Mutating a minibinder against a Klebsiella oxidoreductase

The target is pyridine nucleotide-disulfide oxidoreductase from Klebsiella pneumoniae.

Target sequence, possibly a single domain: MVRSIRCNIQILGIPQAGSRTIVRDEPQGAIYFSLNADGRLTQLVAFNNARIVKLAKRWMAAGRDLSNVPLADPTFSLMSLR

Starting binder sequence: EAEITFRFYVPPKYVAKIKKITVKITKEARALGFKNATVYFIDADDDDDDDDEEEEGGGAAIVFPFAFNLLAYLLKLID

In silico complex, binder last:
Amino acid sequence: MVRSIRCNIQILGIPQAGSRTIVRDEPQGAIYFSLNADGRLTQLVAFNNARIVKLAKRWMAAGRDLSNVPLADPTFSLMSLR
Amino acid sequence: EAEITFRFYVPPKYVAKIKKITVKITKEARALGFKNATVYFIDADDDDDDDDEEEEGGGAAIVFPFAFNLLAYLLKLID
Repeated sequence: MVRSIRCNIQILGIPQAGSRTIVRDEPQGAIYFSLNADGRLTQLVAFNNARIVKLAKRWMAAGRDLSNVPLADPTFSLMSLR
Repeated sequence: EAEITFRFYVPPKYVAKIKKITVKITKEARALGFKNATVYFIDADDDDDDDDEEEEGGGAAIVFPFAFNLLAYLLKLID
């Protein structure tokens, strides 16, 4: 039996100069959050994780400040954010 | 057999610019062993729907160096 490997990458948004990147390692793949100086999400790259894209769209539309959110902590539930 | 799919949720005005860099991105993915590479463009503001339920857990271990290259290519969009 030949092993099948699939990698699905979702890219949301456009990068901004001066953004900082936070990496969150989840079992299915990593999520890369790019925040501007105001702590707002400017770009997201998600590996094997389409569900986070919907949340990130809401955060971007609301202009949510993510500076104090422990995005890199995989034990912190991102779904607990409204 | 390894395959990789890119889904870009971006404003339509960036589609042509991203298409130019996907040539390099797919070449990098092929070098990592992803024989099939597919790119989709999705309008970021019209898909509030429920069709994003995939839970595939294969192949994640080799993506870290590729993620750096991908992020570097995407930074060129602001140039």

All structures and outcomes here are computed predictions; none is measured in an assay.

Candidate 1 makes R7L, L70F and L71W in the starting binder, the initial parent sequence. Binder R7, in the first strand, pairs with target I9 and I11 through backbone hydrogen bonds. In the binder's second helix, L70 grazes target I9 and V45, and L71 rests against target Y32 and V45. Is this variant predicted to bind more strongly than the parent sequence, or more weakly?

Result: More weakly, so the parent sequence stays. L7 adds target Q10, F70 meets target I9 and I11, and W71 adds target T21 and Q43. However, binder E3 loses its salt bridge to target R6, among other losses, so the extra bulk may disturb the fit elsewhere.

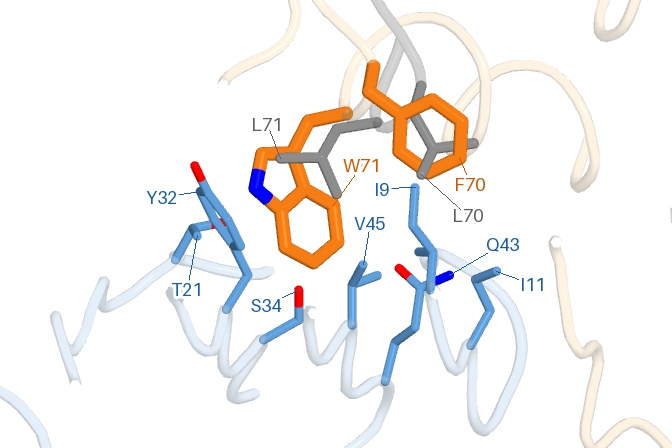
L71W and L70F near target I9, I11, Y32 and V45, with old side chains gray, new ones orange and target residues blue. Dashes in these pictures mark polar contacts in a single prediction; the text follows the consensus of the predictions, so the two can differ.

Candidate 2 carries Y9K and L71R. Strand residue Y9 lies against target Q10, L12, V53 and K57, while L71 covers target Y32 and V45. Is predicted binding diminished?

Result: Yes, greatly, and both mutations are dropped. The binder cannot be placed reliably, so its new contacts are unknown. Charges probably suit these largely nonpolar patches poorly, though neither mutation is tested alone.

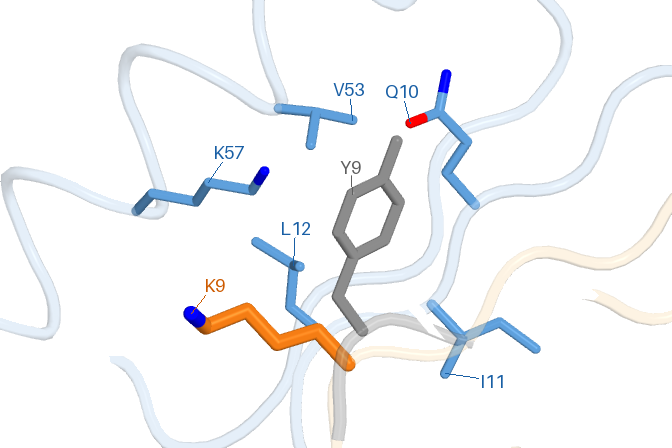
Y9K with target Q10, L12, V53 and K57.

Candidate 3 carries A44M and D47E, at loop positions that only brush target K57. Is predicted binding preserved?

Result: Yes, essentially preserved, and the parent sequence stays. M44 reaches target L12, G13 and M60, and its backbone bonds to target K57. E47 finds no lasting partner, and binder Y9 and L71 each lose a contact, perhaps cancelling the gain.

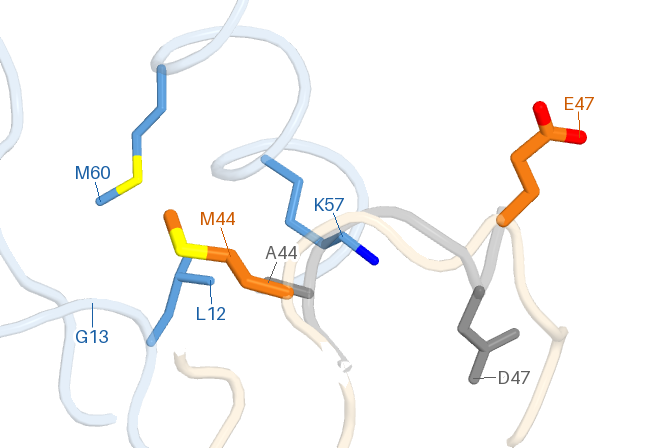
A44M and D47E with target L12, G13, K57 and M60.

Candidate 4 carries E1K and F8W. The backbone of terminal E1 bonds to target R3 and I5, and strand residue F8 touches target I11. Which is expected, a stronger binder than the parent sequence or a weaker one?

Result: A weaker one, which is set aside. W8 keeps target I11 and bonds to the backbone of target G13, but K1 loses its backbone bonds and binder E3 its salt bridge. The strand's beginning may be fraying.

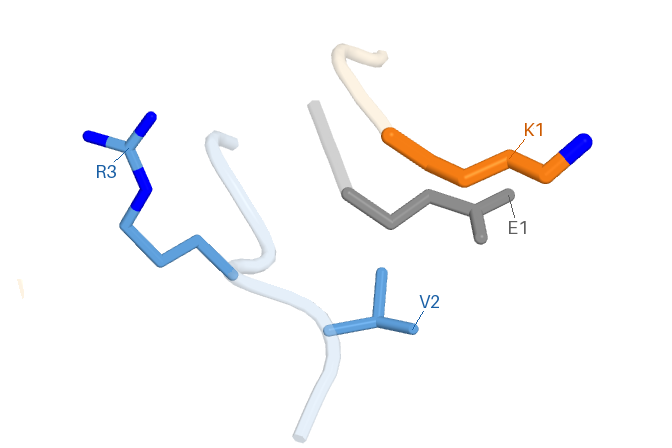
E1K with target V2 and R3.

Candidate 5 carries T5L and R7E in the first strand. T5 pairs with the backbone of target C7 and I9, and R7 with target I9 and I11. Is modelled binding diminished?

Result: Yes, diminished, so neither is kept. The pairing survives, L5 touches target N8, and E7 hydrogen-bonds to target Q10. These contacts do not explain the decline.

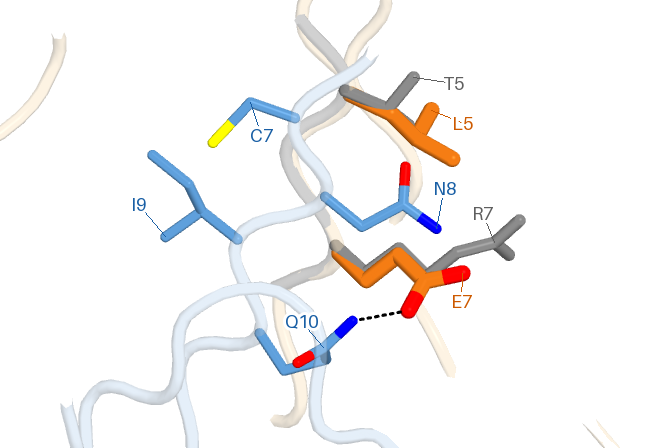
R7E and T5L with target C7, N8, I9 and Q10.

Candidate 6 carries T5M, A44I and V63A. T5 pairs with target C7 and I9, loop residue A44 skims target K57, and helix residue V63 sits against target C7 and F47. Is modelled binding preserved?

Result: Preserved and improved; this becomes the parent sequence. M5 keeps the pairing, I44 meets target L12, and A63 has no stable contact. Binder A60 gains backbone bonds to target R6 and N48, and binder I62 reaches target C7. The helix may settle differently, though no single mutation can be credited.

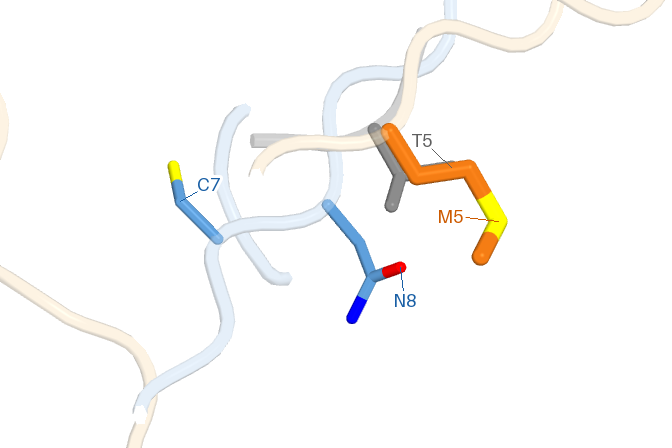
T5M with target C7 and N8.

Candidate 7 carries V10A, G58A and L74F. Strand residue V10 touches target I14, loop residue G58 grazes target R6, and helix residue L74 leans on target I11. Does the prediction show a stronger binder or a weaker one?

Result: A weaker one, and the parent sequence stands. A10 scarcely reaches target I14, while A58 and F74 hold no consistent contact. The binder shifts, losing the recent gains at its positions 60 and 62, possibly because the altered side-chain sizes no longer fit.

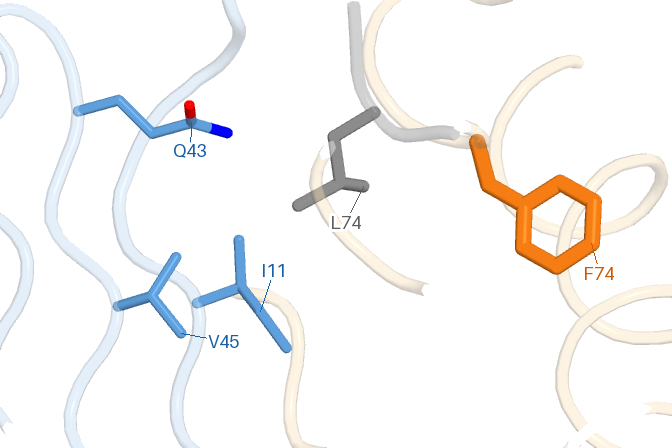
L74F with target I11, Q43 and V45.

Candidate 8 carries L74M and I78F near the second helix's end. L74 contacts target I11, and I78 lies along target P15, Q16 and A17. Is computed binding diminished?

Result: No, it is enhanced, and both join the parent sequence. M74 touches target P15 and F78 covers target I14 and P15, while binder R7 gains a hydrogen bond to target N8. Flexible methionine and a flat ring plausibly suit this nonpolar stretch of target loop.

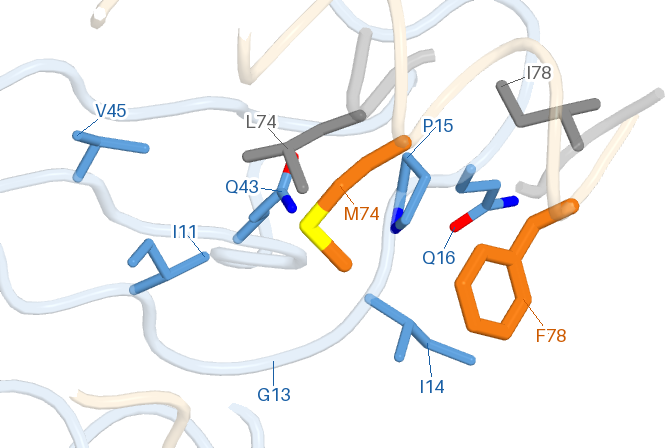
L74M and I78F with target I11, I14, P15 and Q16.

Candidate 9 carries E1S and E54F. E1 makes a backbone bond to target I5, while loop residue E54 has no regular partner. Is computed binding preserved?

Result: Preserved and improved, so both carry forward. S1 keeps the bond, F54 rests on target N8, and binder L70 gains target I9. Either the added packing or the removal of two negative charges could be responsible.

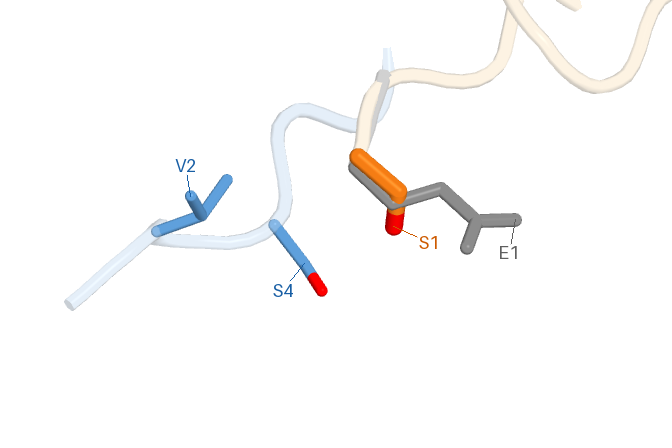
E1S with target V2 and S4.

Candidate 10 carries E55R and A67R. Loop residue E55 brushes target N48 and A50, and helix residue A67 nestles against target Y32 and F47. Is the predicted binding stronger or weaker than that of the parent sequence?

Result: Weaker, and both are discarded. R55 has no steady partner, whereas R67 forms a salt bridge with target D25 and a hydrogen bond with target Y32. Binder R7, G58 and L70 each lose a contact, suggesting that accommodating the long arginine costs more than it returns.

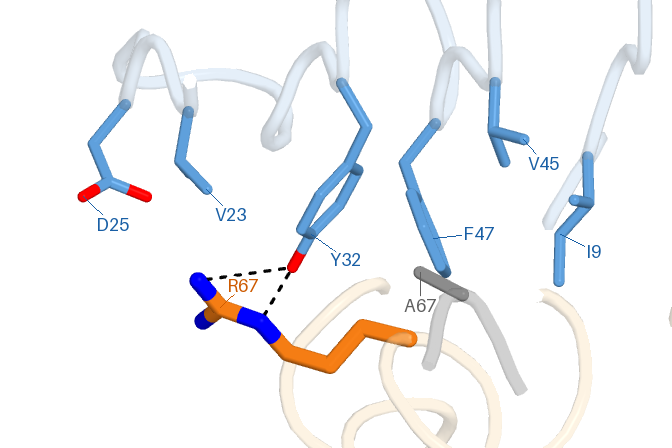
A67R with target D25, Y32 and F47.

Candidate 11 carries I4V and I44Y. Strand residue I4 sits against target C7 and I9, and loop residue I44 against target L12. Is binding expected to diminish?

Result: Yes, so the parent sequence is unchanged. Both positions keep their partners, and Y44 adds a backbone bond to target K57. Binder G58 loses its bond to target R6, and L70 leaves target I9, perhaps reflecting a subtle change in seating.

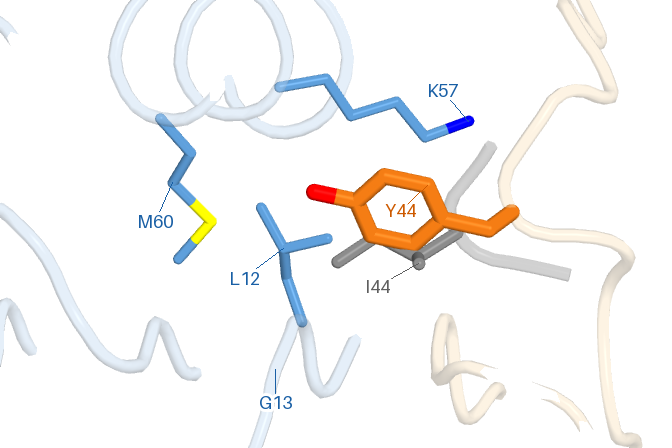
I44Y with target L12, G13, K57 and M60.

Candidate 12 carries A2Y, D46N and M74Q. Strand residue A2 grazes target I5, the loop backbone at D46 bonds to target K57, and helix residue M74 now touches target I14 and P15. Is binding expected to be preserved?

Result: No, it is reduced, and none is kept. Y2 packs against target I5, and N46 retains its bond. Q74 keeps target P15 but trades target I14 for a hydrogen bond to target Q43. A polar amide may be a poor substitute for methionine on this surface.

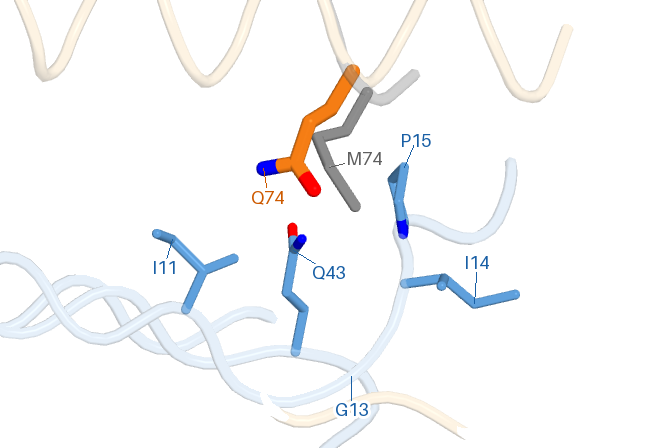
M74Q with target I14, P15 and Q43.

Candidate 13 carries S1D, E3P and M5T. These binder positions pair with the target backbone across I5, C7 and I9. E3 and M5 also touch target R6, E3 through a salt bridge. Which does the prediction give, a stronger binder or a weaker one?

Result: A far weaker one, which is dropped. D1 disengages, T5 keeps its pairing but leaves target R6, and P3 loses the bond to target I5. Proline lacks the backbone hydrogen that pairing needs, so it probably helps unzip the strand.

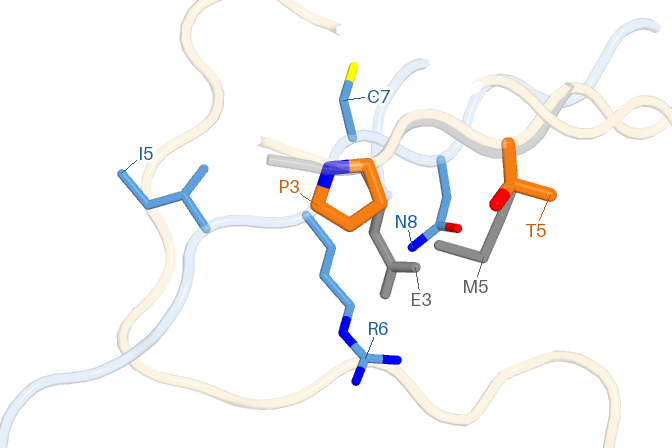
M5T and E3P with target I5, R6, C7 and N8.

Candidate 14 carries A60L, A67L and L75F in the second helix. A60 touches target F47, A67 touches target Y32 and F47, and L75 skims target P15. Is predicted binding diminished?

Result: Yes, diminished; the parent sequence remains. L60 moves to target I5 and C7, L67 adds target V45, and F75 stays peripheral. Binder G58 loses its bonds to target R6 and N48, as though the leucines prop the helix away.

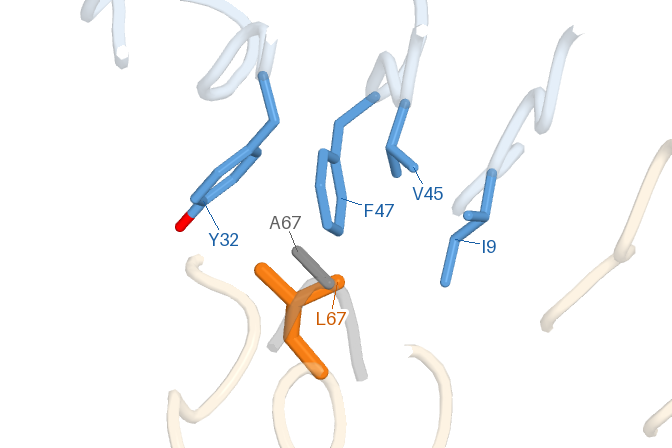
A67L with target I9, Y32, V45 and F47.

Candidate 15 carries E3S, F54D and F66L. Strand residue E3 pairs with target I5 and C7 and forms a salt bridge with target R6. Loop residue F54 touches target N8, and helix residue F66 grazes target I9. Is predicted binding preserved?

Result: Preserved and improved, giving a new parent sequence. S3 keeps the pairing, so the salt bridge appears dispensable. D54 hydrogen-bonds to target N8, L66 has no lasting contact, and binder F6 regains target I11. Aspartate may suit the amide of target N8 better than a ring does, though its effect is not isolated.

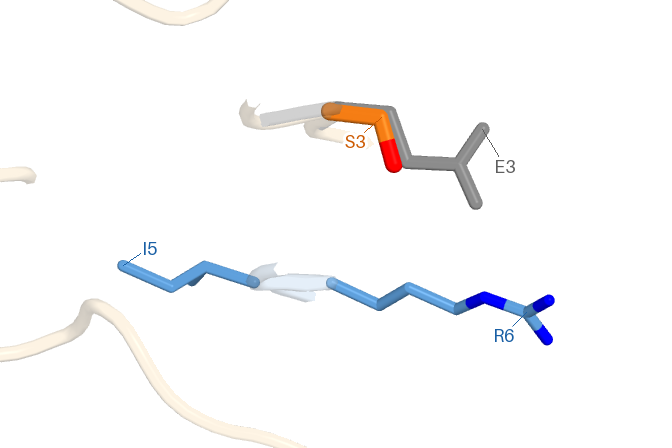
E3S with target I5 and R6.

Candidate 16 carries D51E, D52P and A60L. Binder loop residues D51 and D52 have no regular target partners, and helix residue A60 touches target F47. Is the modelled binder stronger or weaker than the parent sequence?

Result: Weaker, so none is retained. E51 and P52 only brush the target, and L60 adds target Q28. Binder G58 again loses both bonds, which fits crowding by leucine, although proline could also distort the loop.

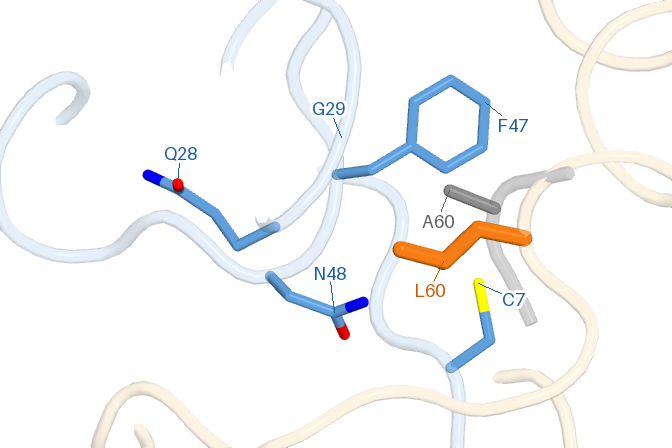
A60L with target Q28, F47 and N48.

The best design is candidate 15, predicted to bind far better than the start, with a confidently modelled interface. It differs from the start by E1S, E3S, T5M, A44I, E54D, V63A, F66L, L74M and I78F.

Final binder sequence: SASIMFRFYVPPKYVAKIKKITVKITKEARALGFKNATVYFIDIDDDDDDDDEDEEGGGAAIAFPLAFNLLAYMLKLFD

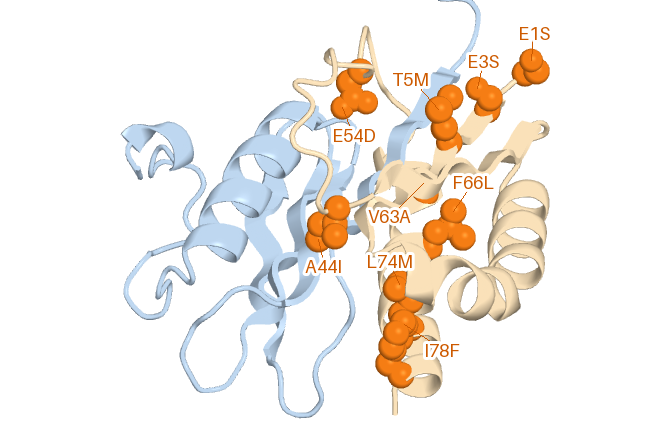
The final complex, with the target pale blue, the binder pale orange and side chains that differ from the start as orange spheres.

The predictions favor a binder strand whose positions 1, 3, 5, 7 and 9 pair with the target backbone from I5 to G13. Serine serves at 1 and 3, methionine at 5 and arginine at 7, while binder I4, F6, F8 and Y9 supply nonpolar packing. In the binder's long loop, they favor I44 against target L12, D54 bonding to target N8, and G58 lying close to target R6 and N48. Along the second helix, they favor small alanines at 60, 63 and 67 against target F47, leucines at 70 and 71, and methionine at 74 and phenylalanine at 78 against target P15.

They disfavor proline in the pairing strand, charges at binder positions 9 and 71, larger residues at 60 and 67, and glutamine or phenylalanine at 74. Because every candidate combines mutations, these preferences are inferences, but new contacts repeatedly fail to improve predicted binding when the hold of binder G58 is lost.